Mutating a minibinder against a DinB-like protein from Nonlabens

The target is a DinB-like domain-containing protein from Nonlabens, possibly a single domain of it: MDSRFEHLLITRKHFITLIDNLTTEELNKVPKGFSNNIIWNVVHCMVTQQGLMYGLSGLEQLMSKDVILQYKHGTRPEKDLTENEITSFKNQLVPMLETTVKDYENGAFSNFKKYTTSKGYSLSSIEDSINLVNIHEGIHLGYALAIRKTL

The starting binder has 82 residues: SFRSLRDYSPEERRKLKKRIEAYMASLDPDQAGKFADVAEAIFLDDPQERSYELAELIEMSDEELSEFFGELRERVREAAAQ

The two are predicted to dock like this:
Amino acid sequence: MDSRFEHLLITRKHFITLIDNLTTEELNKVPKGFSNNIIWNVVHCMVTQQGLMYGLSGLEQLMSKDVILQYKHGTRPEKDLTENEITSFKNQLVPMLETTVKDYENGAFSNFKKYTTSKGYSLSSIEDSINLVNIHEGIHLGYALAIRKTL
Amino acid sequence: SFRSLRDYSPEERRKLKKRIEAYMASLDPDQAGKFADVAEAIFLDDPQERSYELAELIEMSDEELSEFFGELRERVREAAAQ
């Protein structure tokens, strides 16, 4: 398995540990001074990974349109998730990544949209996008851990 | 010289990710706000430019990276105060 996916798997397992060690109420709490809650950061990472890899490759994303719209950049928690909804997302964290790995190994991202900036630099391949996903999930895992410190 | 994140080793990329994670995890409530959204916007709104900026972060010391994020946070505060 490519090291970029190994790094993502570590972060996904950390999200699972957070969910397993906190109550539904804690996972839904938006603490004073923060913009969102722990479960939003988890689902937002799933939605963003799909957009950056599947969306930029012209592929149908593995998450529903409604979930994408509720958790994309610029959103915030609108209602508490139930224990069952949280468990459903938790159970997708690793299998969704494993499906992505299989799709990558099968060449599914070959139509990835190459782009060259006005400065001559390129987001030129799916691997560049995977690197960006890694950084993005690090941002949101860190923010979730800051939230956790308040609980 | 400039390099893409793809041109760095897996260990260097992992180290950068962990340093970013640790910085974000260190935020107190008075520092947090929408900072994750702003950090995301800086890195993702122009994906064509982000690989270049992200690669520069790999070569920063811990102090330089902390200063980079501190300046970013200050820009957020200034924008919010307009």

The site centers on a target helix running through D128, N131, I135, G138, I139 and G142. Around it lie a strand region near Y121, a loop containing F34, and a histidine cluster of H44, H73, H136 and H140. The binder's first helix lies along the central target helix, its second reaches the loop and the histidines, and its third approaches the strands.

All structures, and the effects of all mutations, are computed rather than measured. Each candidate is made from the best design so far and compared with it. Mutations always refer to the binder.

1. What is modeled first is R14Q with L44F, and the pair appears to enhance binding. In the first helix, glutamine keeps arginine's contact with target H7. In the second, phenylalanine retains leucine's contacts with target L132 and H136 and also reaches L52. The larger ring may fill this partly hydrophobic patch better, though neither mutation is tested alone. Both are carried forward.

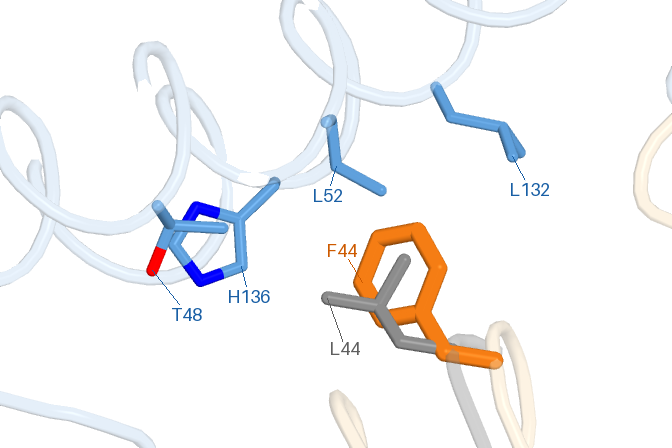
L44F beside target T48, L52, L132 and H136, with the old side chain gray, the new one orange and target residues blue. Each close-up shows one of several predicted models, with close polar atoms joined by dashes; the text counts only contacts that most of the models share.

2. The R6M and P10K variant looks like a far worse binder than the best design so far. Methionine, in the opening loop, rests against target E127 and D128 but cannot form arginine's salt bridge to D128. Lysine touches target S3 as proline did. Losing the charge pair and the proline at the start of the first helix could both matter.

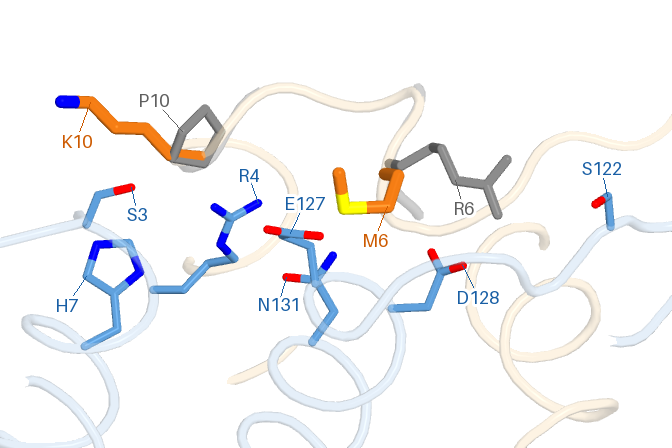
R6M and P10K near target S3, E127 and D128.

3. Per the model, E21K probably impairs recognition severely. The glutamate, in the first helix, lies against target G138 and L141, and with lysine the binder cannot be placed reliably. A longer, positively charged side chain may fit poorly so close to the target helix.

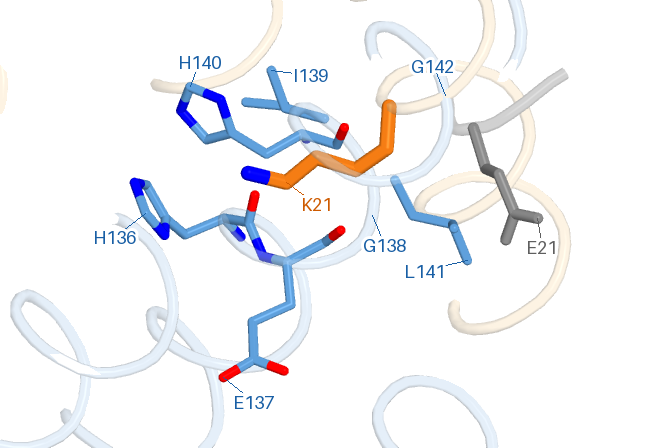
E21K laid onto the earlier design's pose, near target G138 and L141.

4. Modeled next are R13V and G33N, which appear to impair binding. Valine in the first helix trades a hydrogen bond to target N131 for contact with I135. Asparagine in the second keeps the backbone bond to the target's own G33 but loses those to S35 and Y143, perhaps because a side chain crowds this close approach. Binder R6 also loses its salt bridge, so the cause is uncertain.

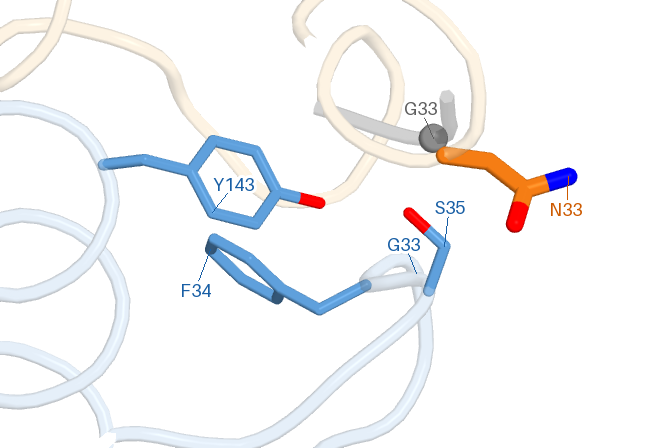
G33N beside target G33, F34, S35 and Y143.

5. The L54Y variant looks like a worse binder. Leucine in the third helix sits against target I135, whereas tyrosine finds no lasting partner, and binder F43 loses touch with target I139. The bulkier, more polar ring seems to disturb this hydrophobic packing.

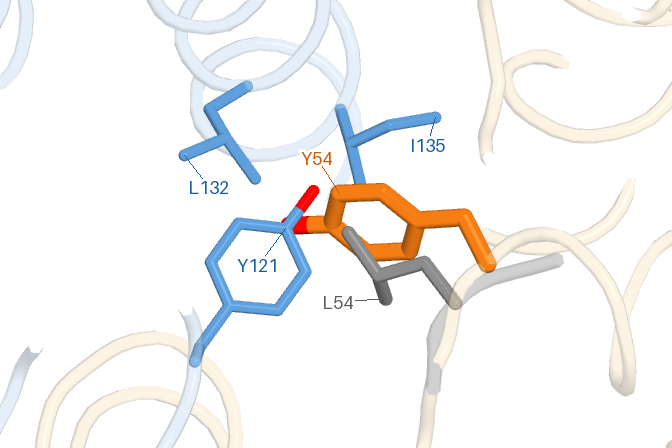
L54Y near target Y121, L132 and I135.

6. Per the model, L27N probably impairs recognition greatly. This loop leucine only grazes target F34, Y143, A146 and K149, and asparagine grazes K149 alone. Yet the binder shifts, and its A32 and G33 lose contacts with the target's F34 loop. Leucine may therefore support the turn that positions the second helix.

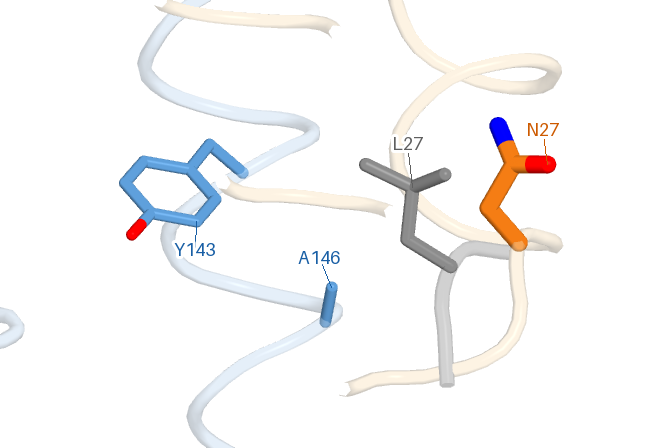
L27N near target Y143 and A146.

7. Here R6Y and A25G are modeled, and they appear to weaken binding sharply. No dependable arrangement of the complex emerges. Tyrosine lacks the charge that paired with target D128. Glycine removes a methyl group nestled against target G142 and L145, and may loosen the end of the first helix. Either could be responsible.

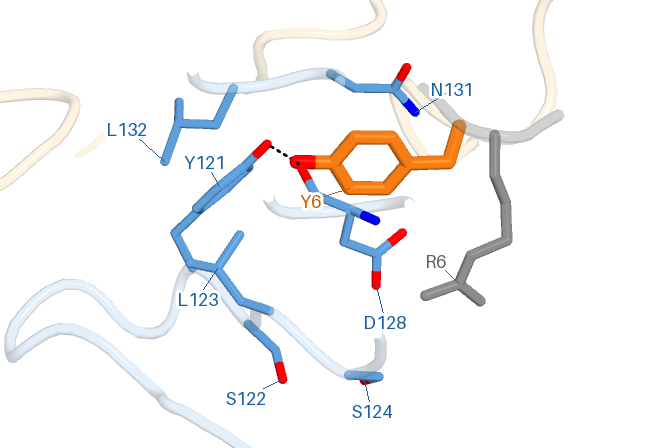
R6Y near target S122, S124 and D128.

8. The Q48A variant looks like a better binder. Glutamine in the third helix has no consistent contact in the best design so far. Alanine settles against target Y115, Y121, S122 and L123, with its backbone hydrogen-bonded to Y115. Binder R6, D46 and P47 gain contacts here too, suggesting that a smaller side chain lets the helix approach the strands. Q48A is carried forward.

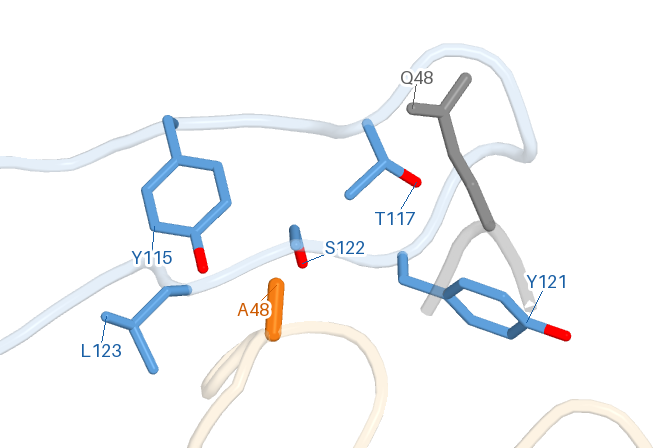
Q48A beside target Y115, Y121, S122 and L123, with the old binder laid onto the new pose.

9. Per the model, R13Q probably leaves recognition intact. Glutamine removes a positive charge close to target R4 and still touches N131, but loses the hydrogen bond to it. These effects may cancel, and R13 stays.

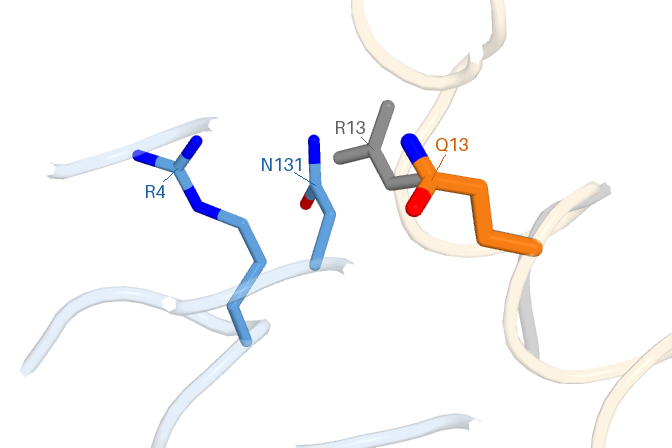
R13Q beside target R4 and N131.

10. This candidate combines L5Q and L16Q, and it is predicted to bind far less well. The leucines, in the opening loop and first helix, contact target N131 and I135 respectively. The glutamines merely brush Y121 and I135, the binder moves, and its F2 leaves target G120 and Y121. Polar groups seem poor substitutes for this nonpolar packing, though the two effects cannot be separated.

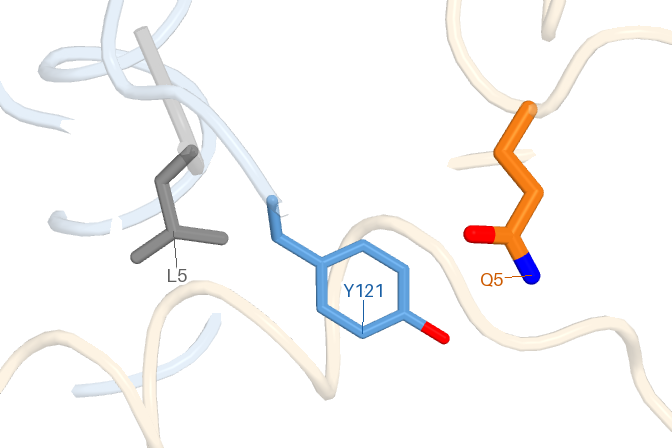
L5Q near target Y121, with the old binder laid onto the new pose.

11. The E21H and P29G variant looks like a much worse binder. Its position on the target becomes uncertain. Histidine brings a ring to the close contact with target G138 and L141, while glycine replaces a rigid loop proline that rested on target F34. Crowding, added flexibility or both could explain the loss.

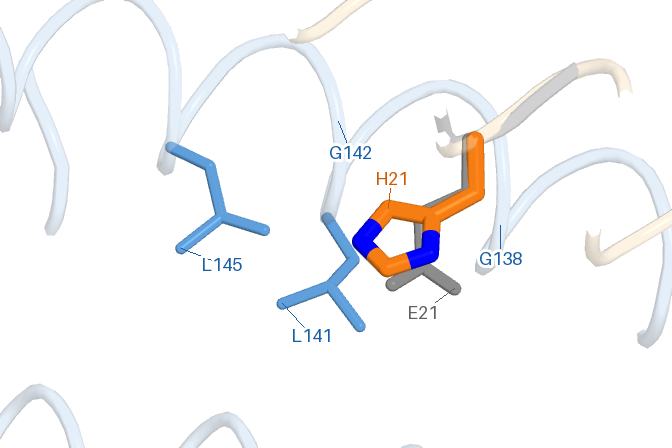
E21H near target G138, L141 and G142.

12. Per the model, F2N with E40D probably leaves recognition much as it is. Asparagine gives up phenylalanine's contacts with target G120 and Y121. In the second helix, the shorter aspartate still hydrogen-bonds to target H44 and H136 but no longer to H73 or H140. The full set of contacts seems dispensable, and neither mutation is kept.

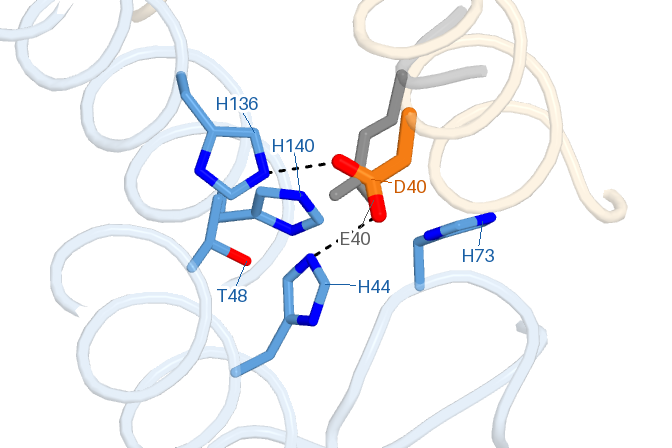
E40D among target H44, H73, H136 and H140.

13. In this case K17L and L27Y are modeled, and they appear to impair binding heavily. The complex has no well-defined geometry. Lysine in the first helix hydrogen-bonds to target T11, N134 and the backbone of H7, which a leucine side chain cannot do. Tyrosine, however, alters a loop position already found to be sensitive, so the loss cannot be assigned to K17L alone.

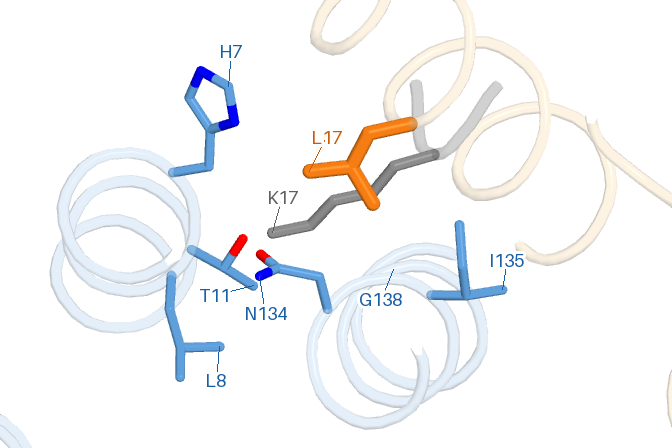
K17L laid onto the earlier design's pose, near target H7, T11 and N134.

14. The E21S variant looks like neither a better nor a worse binder. Serine replaces glutamate's contacts with target G138 and L141 by a hydrogen bond to the G138 backbone. A negative charge thus seems unnecessary, and the earlier losses with lysine and histidine may reflect shape or, for lysine, positive charge. E21 stays.

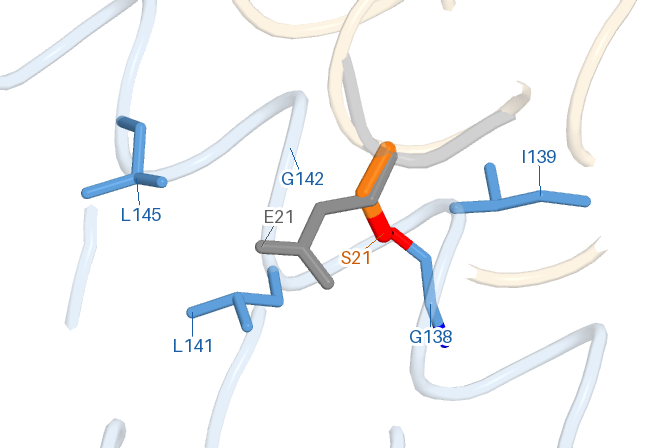
E21S beside target G138 and L141.

15. Per the model, R6S with R13V probably impairs recognition. Serine hydrogen-bonds to target D128 but gives up the salt bridge and the bonds to S122 and S124. Valine again touches N131 and I135 without hydrogen bonding. Binder P47, A48 and E49 each lose a contact with the strands, hinting that arginine's long reach helps secure that side, although R13V may contribute.

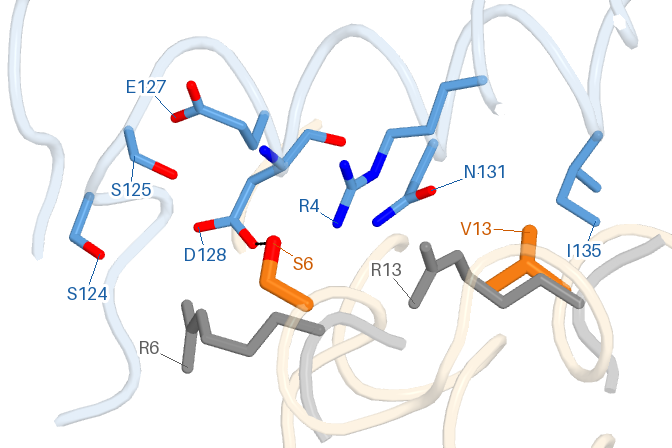
R6S and R13V near target S124, D128, N131 and I135.

16. The mutation modeled here is Q14H, and it appears to leave binding unaffected. Histidine contacts target H7 just as glutamine and arginine did, suggesting a tolerant position. Q14 stays.

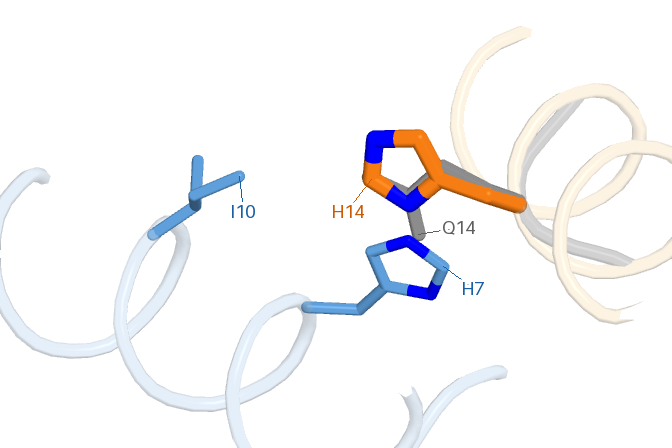
Q14H near target H7 and I10.

17. The A41L variant looks like an equally good binder. Alanine in the second helix only skims target H73, and leucine makes no persistent contact. The added bulk apparently finds nothing to fill, and A41 stays.

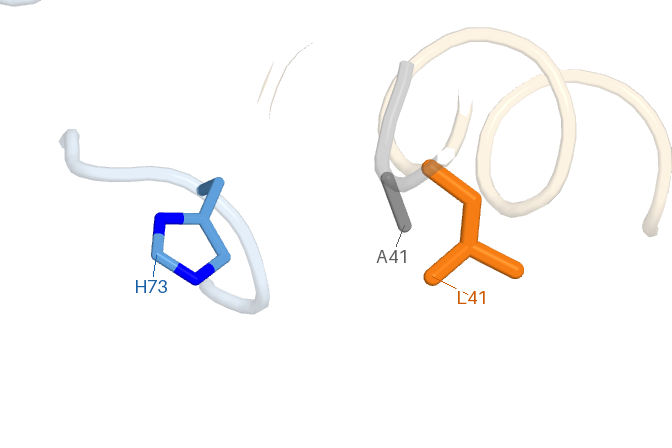
A41L near target H73.

18. Per the model, A39L with S51V probably enhances recognition. Position 39, in the second helix, has no regular target contact before or after. In the third helix, serine hardly reaches target L123 and L132, whereas valine sits against D128 and L132. This added nonpolar contact may outweigh a few hydrogen bonds lost elsewhere, but leucine could also help from within the binder. Both are carried forward.

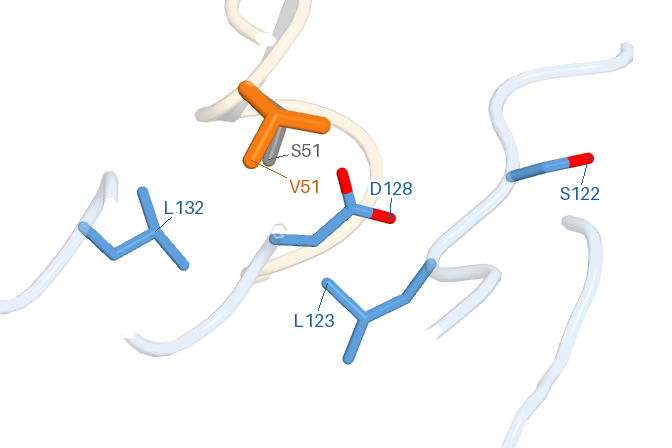
S51V beside target L123, D128 and L132.

The best design overall carries R14Q, A39L, L44F, Q48A and S51V. It is predicted to bind far better than the start, with a confidently modeled interface: SFRSLRDYSPEERQKLKKRIEAYMASLDPDQAGKFADVLEAIFFDDPAERVYELAELIEMSDEELSEFFGELRERVREAAAQ

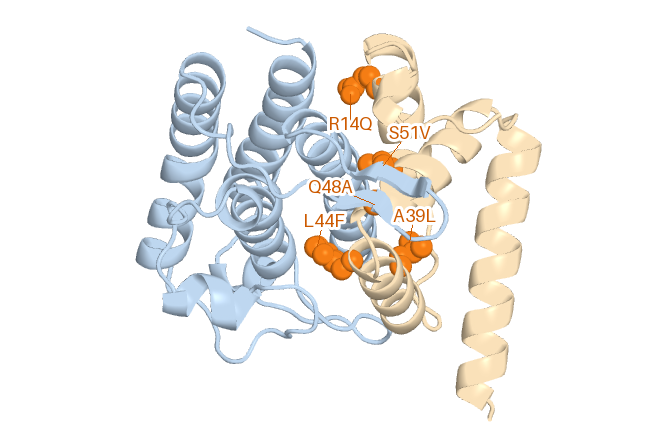
The final complex, with the target pale blue, the binder pale orange and the side chains that differ from the start as orange spheres.

For this target, the predictions favor nonpolar side chains along the central helix: binder L16 and L54 against target I135, I20 and M24 against I139, and V51 against L132, with F44 near target H136. They favor small residues where the chains come close, most clearly A48 at the target strands, and possibly A25 and G33.

Around this core, the favored designs keep binder R6 paired with target D128, K17 bonded to target T11 and N134, and an acidic residue at 40 facing the histidines. These are less certain preferences, since each position changed only alongside another. Binder position 21 accepts glutamate or serine, 13 accepts glutamine, and 14 and 41 show some latitude.

The predictions argue against lysine at binder position 21, tyrosine at 54 and polar replacements for leucines 5 and 16 together. They also favor keeping binder L27, which seems to hold the interface in place while making little contact itself.